Interviewer: The target is a DUF5666 domain-containing protein.

Target sequence: MSLPNLDRLVATKGTKLVNDTTEVTATIAGIFVLEDTVFTSIKVSGTDAKSTYITTPATAIKAGALITGQGVLFSGVKLTSGSVNLILG

Starting nanobody, numbered sequentially along the chain: EVQLVESGGRLVRTGGSLRLSCAASGFTSSILAMGWFRQAPGKEREVVAAIDYLRDRTWHADSVKGRFTISRDNAKNTVYLQMNSLKPEDTAVYYCAALAYVIETLGTKEYWGQGTQVTVSS

The two are predicted to dock like this:
């Protein structure tokens, strides 16, 4: 995109709503928390790395949080409860 | 809501350096990317540099590569543009922009600062 806006950088692969406990396998750039959410797993290269990216993994993460891999893309996510919007990447 | 305030624009001589700052406030946890744009008199606004916060990547326009560097301070939600080897053609109003997620629409919105004038004299 030669146009002067930023959405090309972050929305080129779309988004995916996750509001159940089914594991999603995808290339994920970010996880935006839509309601208080408890994660079962957040995977990097197929291996759960939740505790690396969430300092209190047993506690619900509040709505409005953005979880990123800080240069690393996630490979999957599974919820215990709540809902998130995945920004695919 | 996100608010952006630019600072640092001023008159500088050709070959000089200048650092622009953009402070984000408000609901900044939803910011996905930030960038610098510029608009010279009679020209279209163009993107100068950007940071994709999701993928931790930077981008610079070809016209500024090697001279300008975008960076950020994660603790303060501030983005910077370090401008070296300035030329008269860099004269423009420089705008900070942010792309933020909006939970109510499940989409994104761009926010813009008011701009800061950079003038490069011969």

Designer: All structures and binding outcomes here come from computation, not measurement.

Interviewer: Binder I103, in CDR3, rests against target F32 and L34. Would the nanobody bind better or worse after I103D?

Designer: Worse, the prediction says. D103 finds no lasting contact, probably because a charged carboxylate suits this hydrophobic patch poorly. The starting design remains our template, the best so far.

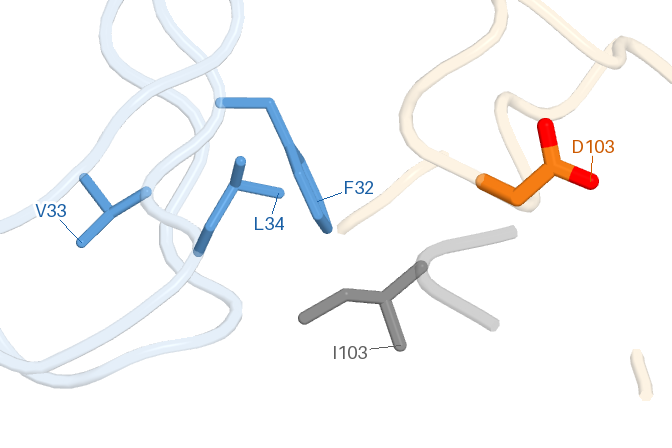
Binder edit I103D, with the old side chain gray, the new one orange, and target F32, V33 and L34 blue. Throughout, dashed lines are the polar contacts of just the one model drawn; the text counts only contacts that most of the models share.

Interviewer: In CDR2, binder Y53 grazes target T68, while L54 nestles against target A29, L66 and I87. Do Y53Q and L54H weaken or strengthen the grip?

Designer: They are predicted to weaken it greatly. No reliable pose emerges. Histidine may be too polar for leucine's site, though either edit could be responsible.

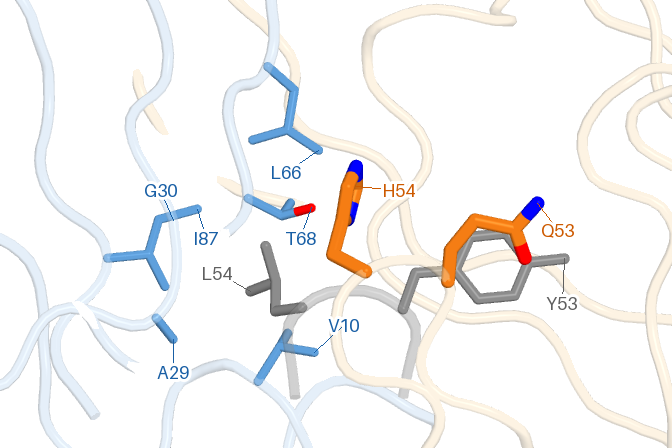
L54H and Y53Q laid onto the earlier pose, with target A29, L66, T68 and I87.

Interviewer: What verdict would you give L54G alone, at that same site?

Designer: Very unfavourable; predicted binding drops sharply. The nanobody cannot be placed with confidence. Glycine removes the side chain and loosens the backbone, so leucine probably serves as a hydrophobic anchor.

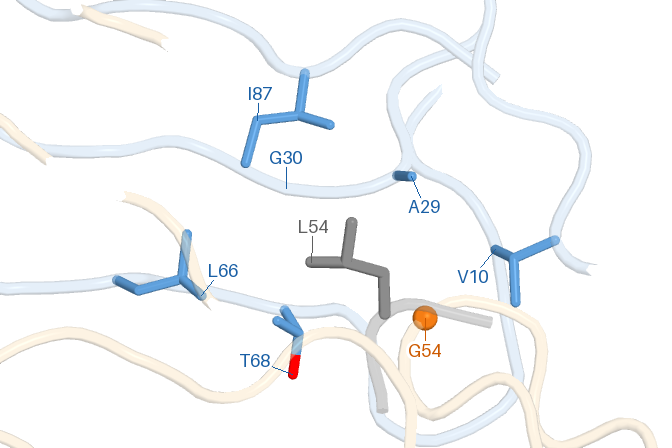
L54G with target A29, L66 and I87.

Interviewer: Binder R55 hydrogen-bonds to the backbone of target V10, and binder D56 brushes target Q70 and G71. Evaluate R55W with D56L against the template.

Designer: The design is expected to underperform it. Its pose is uncertain, so contacts cannot explain why, though losing arginine's hydrogen bond is one possibility.

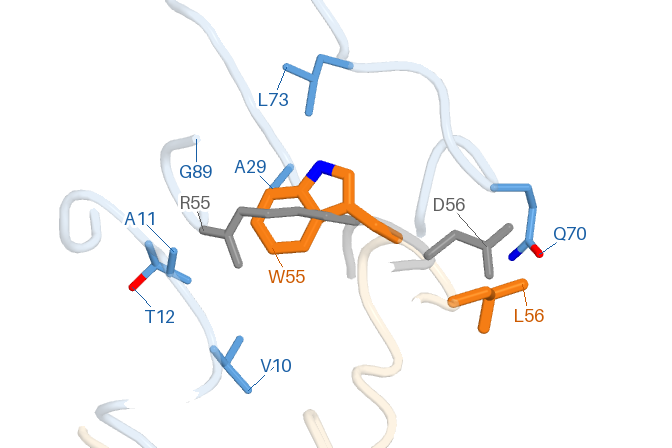
R55W and D56L with target V10, A29 and Q70.

Interviewer: Would binding be better or worse with D56L paired with I103M, where isoleucine meets target F32 and L34?

Designer: Better, by prediction, and this becomes the template. Binder L56 now lies against target Q70 and G71, while M103 keeps target F32. Both offer nonpolar packing, so neither gets sole credit, but R55W now looks the likelier problem in the previous design.

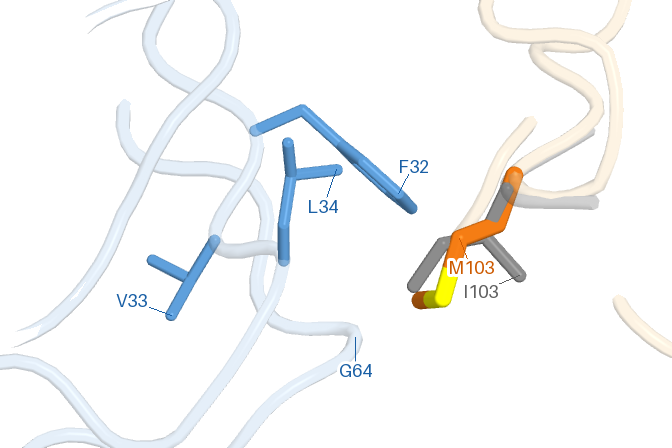
I103M with target F32, L34 and G64.

Interviewer: In CDR3, binder L99 contacts target L6, D7 and V10, and binder L106 contacts target L34. Do L99F and L106W weaken or strengthen the grip?

Designer: They weaken the predicted grip. F99 keeps the same partners, and W106 adds target L17 and a hydrogen bond from its backbone to target N85. However, binder E110 loses its packing against target N5. Perhaps phenylalanine is too bulky beside the target's helix.

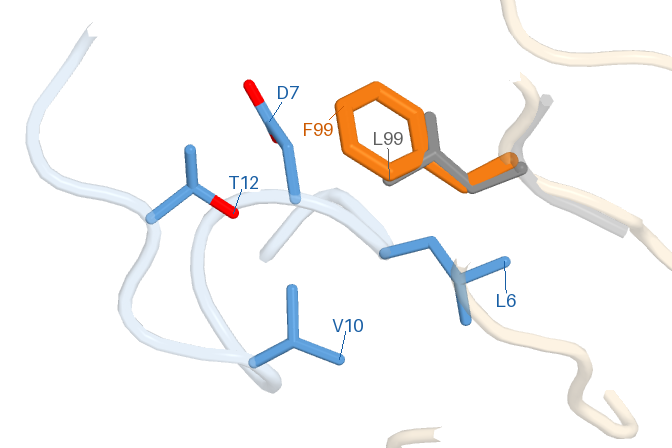
L99F with target L6, D7 and V10.

Interviewer: Binder T108 hydrogen-bonds to target D7. What is your verdict on T108P together with L106W?

Designer: Favourable; computed binding goes up, and both edits join the template. W106 sits on target L34, P108 only skims target D7, and binder Y101 and M103 gain target I87 and G64, respectively. Proline may stiffen CDR3 while tryptophan supplies a broader surface, but their effects are not separated.

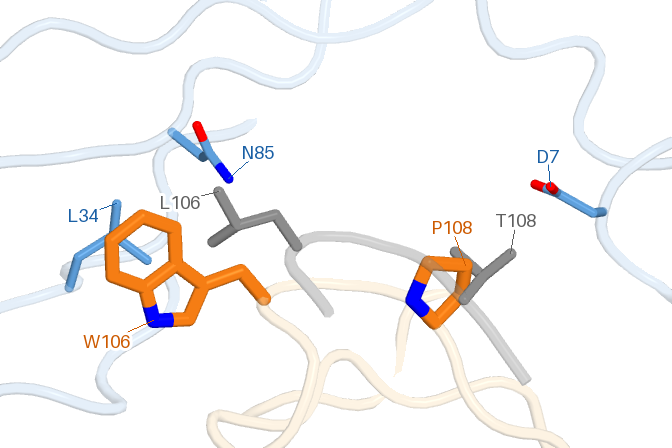
L106W and T108P with target D7, L34 and N85.

Interviewer: In CDR1, binder L32 leans on target L66, which binder I31 hardly reaches. How does a design with I31W and L32Y compare?

Designer: It is predicted to fall short of the template. W31 stays peripheral, and Y32 switches to target V10. Binder L54 loses target I87, and binder R55 and Y101 each lose a hydrogen bond, suggesting that the larger rings disturb their neighbours.

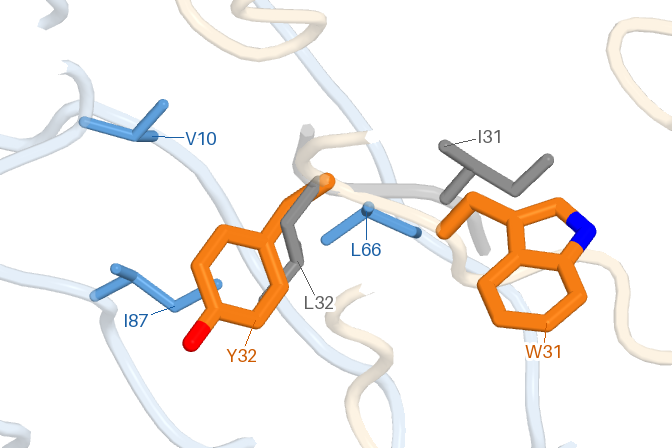
L32Y and I31W with target V10, L66 and I87.

Interviewer: Binder D52 touches target V10. Binder E110 touches target N5 and hydrogen-bonds to the backbone of target L6. Better or worse after D52K and E110F?

Designer: Far worse in the prediction, with no dependable pose. One edit reverses a charge and the other removes a hydrogen-bonding side chain; either might unseat the nanobody.

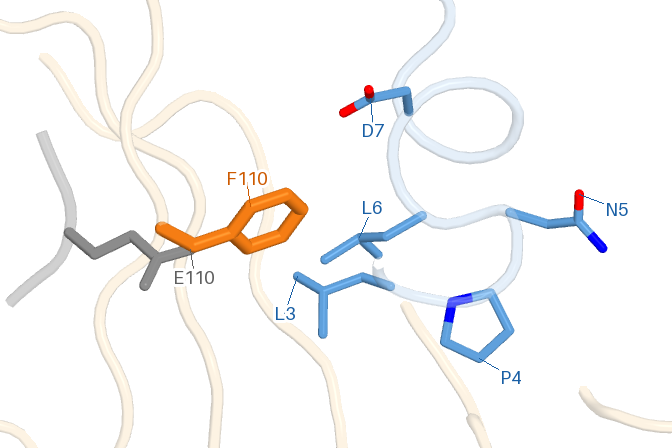
E110F with target P4, N5 and L6.

Interviewer: Does E110Q, alongside I31F at the edge of target L66, weaken or strengthen the grip?

Designer: Neither; the modelled grip is essentially unchanged, and the template stays. F31 has no stable contact. Q110 packs against target L6 and preserves the hydrogen bond to its backbone, so that bond may matter more than the charge.

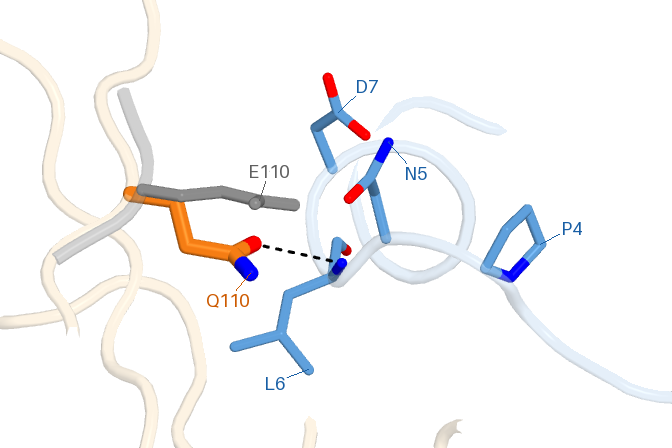
E110Q with target N5, L6 and D7.

Interviewer: In this template, binder S29 grazes target L66. Binder R55 lies on target A29 and hydrogen-bonds to the target backbone at V10 and L88. Your verdict on S29Y with R55H?

Designer: Unfavourable; predicted binding goes down. Y29 only brushes target G64. H55 keeps target A29 but bonds to the backbone of target G89 instead. Histidine probably lacks the reach to reproduce arginine's bonds.

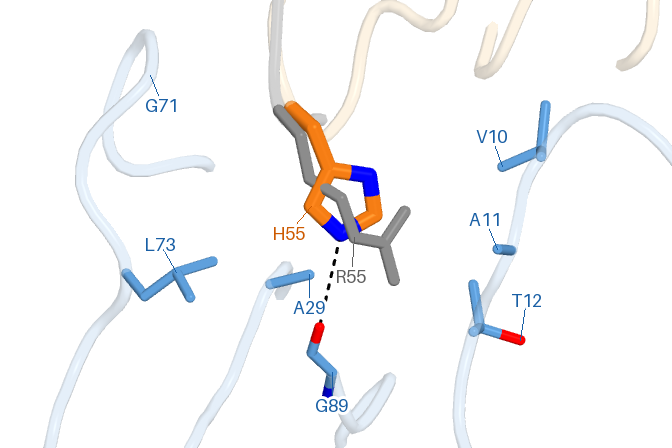
R55H with target V10, A29 and G89.

Interviewer: Binder G35, in CDR1, scarcely meets target L6. Evaluate G35I.

Designer: It is expected to trail the template. I35 packs against target L6 and L9, and some other contacts appear, but binder F37, D52 and L99 lose target L6, V10 and D7, respectively. The added bulk may shift how the target's helix sits.

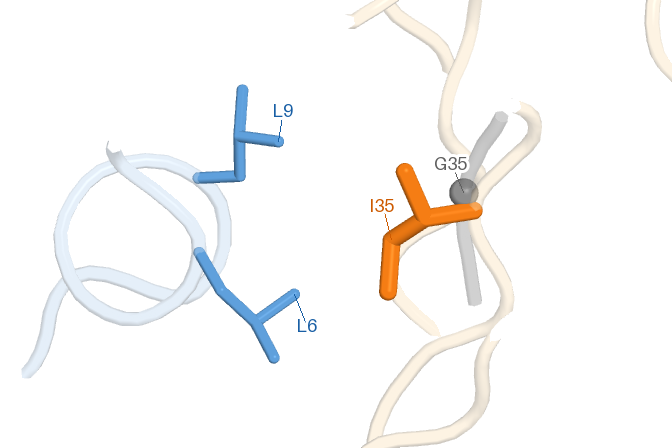
G35I with target L6 and L9.

Interviewer: Binder L32 contacts target L66. Binder Y101 rests on target F32 and I87 and hydrogen-bonds to target N85. Would L32V with Y101M bind better or worse?

Designer: Better, as computed, making this the template. V32 touches both target V10 and L66, while M101 keeps tyrosine's packing partners without the hydrogen bond. Binder L54 gains target T68, and binder L99 regains target V10. The smaller valine may let the surfaces settle together.

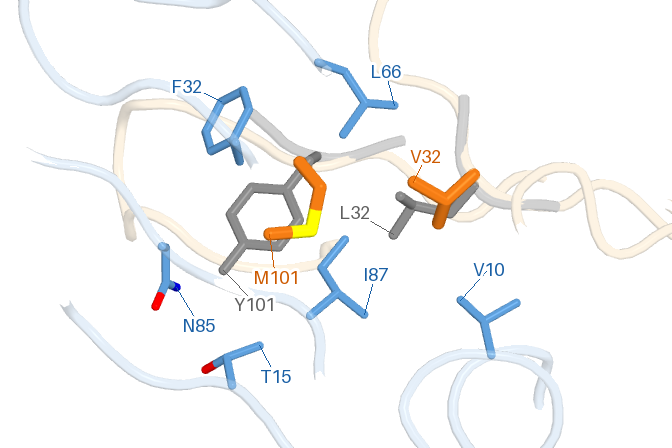
Y101M and L32V with target V10, F32, L66 and I87.

Interviewer: With binder M101 on target F32 and I87, does the reversal M101Y weaken or strengthen the grip?

Designer: It strengthens the predicted grip and is carried forward. Y101 keeps both partners and adds target T15, so its ring probably covers this surface more fully. This also singles out L32V as the helpful edit in the previous pair.

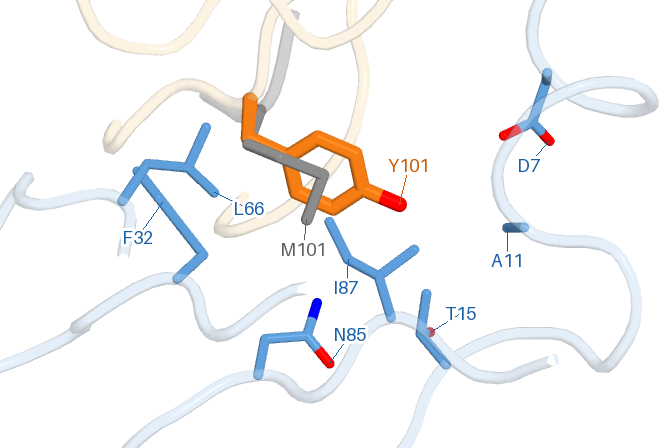
M101Y with target T15, F32 and I87.

Interviewer: Binder T105 has no lasting contact. Binder W106 now lies against target L17 and L34, with its backbone hydrogen-bonded to target N85. What verdict for T105S with W106L?

Designer: Unfavourable; computed binding falls. S105 grazes target N85. L106 packs against target L17 and N85 and hydrogen-bonds through its backbone to target T15 and N85, but loses target L34. Tryptophan's wider span may be worth more than the added bond.

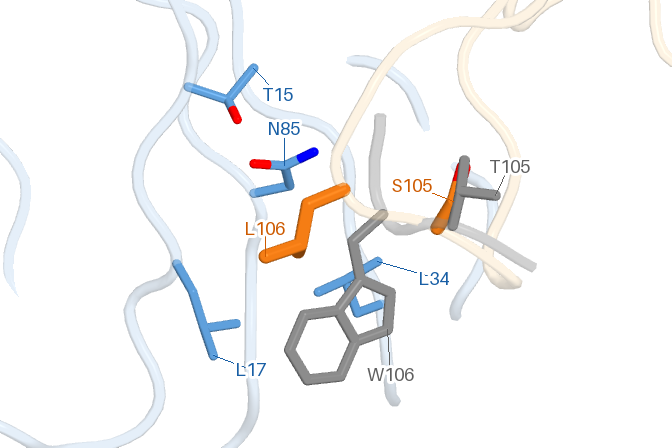
W106L and T105S, with the old binder laid onto the new pose, beside target T15, L17, L34 and N85.

Interviewer: Binder I51 makes no consistent contact, while Y101 covers target T15, F32 and I87. How does I51V with Y101G compare?

Designer: It is predicted to fall far below the template. V51 still has no steady partner, and G101 hardly reaches target F32. Losing the ring is the likely cause, although the edits come together.

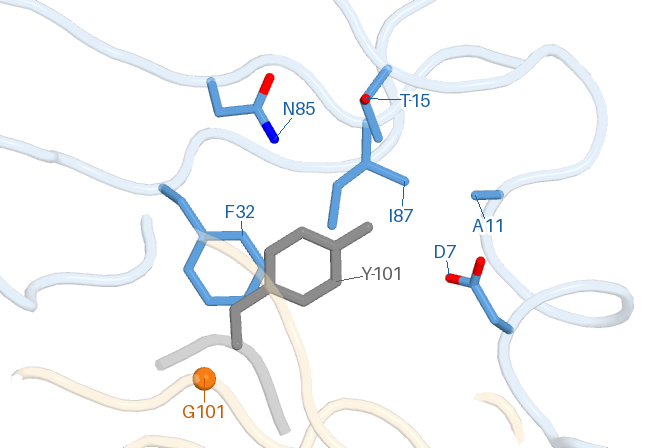
Y101G with target T15, F32 and I87.

Interviewer: Binder A98 lightly touches target L6. Better or worse with A98L and, at that same tyrosine, Y101H?

Designer: Worse, the prediction suggests. L98 still only skims target L6. H101 keeps target F32 and I87 but loses T15, and binder V32 loses target V10 and L66. A smaller, more polar ring may fit less well, or the added leucine may disturb the loop.

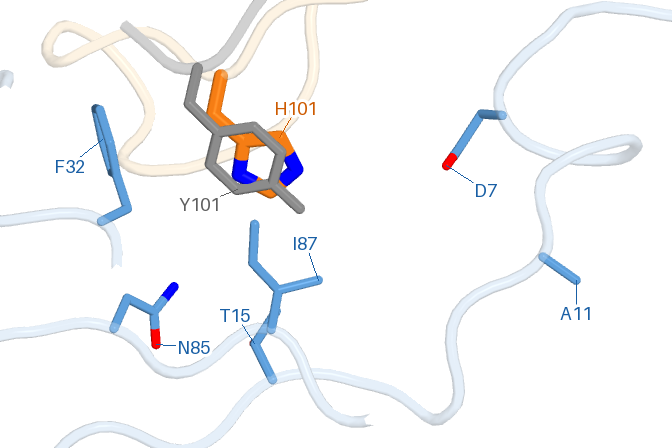
Y101H with target T15, F32 and I87.

Interviewer: Which design is best overall?

Designer: The one carrying L32V, D56L, I103M, L106W and T108P, with Y101 restored. It is predicted to bind far better than the start, and its interface is modelled with confidence.

Its sequence: EVQLVESGGRLVRTGGSLRLSCAASGFTSSIVAMGWFRQAPGKEREVVAAIDYLRLRTWHADSVKGRFTISRDNAKNTVYLQMNSLKPEDTAVYYCAALAYVMETWGPKEYWGQGTQVTVSS

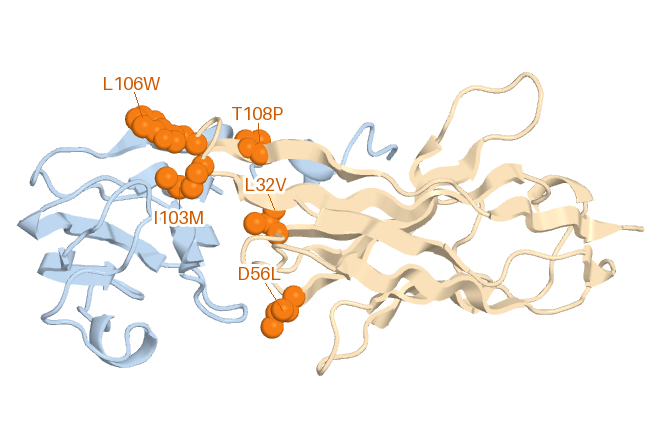
The final complex, with the target pale blue, the binder pale orange, and side chains that differ from the start as orange spheres.

Interviewer: What does this target want from a binder?

Designer: The predictions favour hydrophobic side chains sized to their sites. Binder L54 appears to anchor against target V10, A29, T68 and I87, and the ring of Y101 against target T15, F32 and I87. Binder M103 and W106 cover the patch around target L34, and binder L56 meets target Q70 and G71, although these three, like P108, arrive in paired edits.

Around the target's helix, the predictions favour compact V32, tiny G35 and aliphatic L99 on the binder. They also favour hydrogen bonds to the target backbone, from a long arginine at binder position 55 and glutamate or glutamine at 110.

On the binder, they argue against glycine or histidine at 54 or 101, aspartate at 103, and extra bulk at 35 and probably at 32 and 99. A new contact tends not to help predicted binding when it displaces good ones nearby.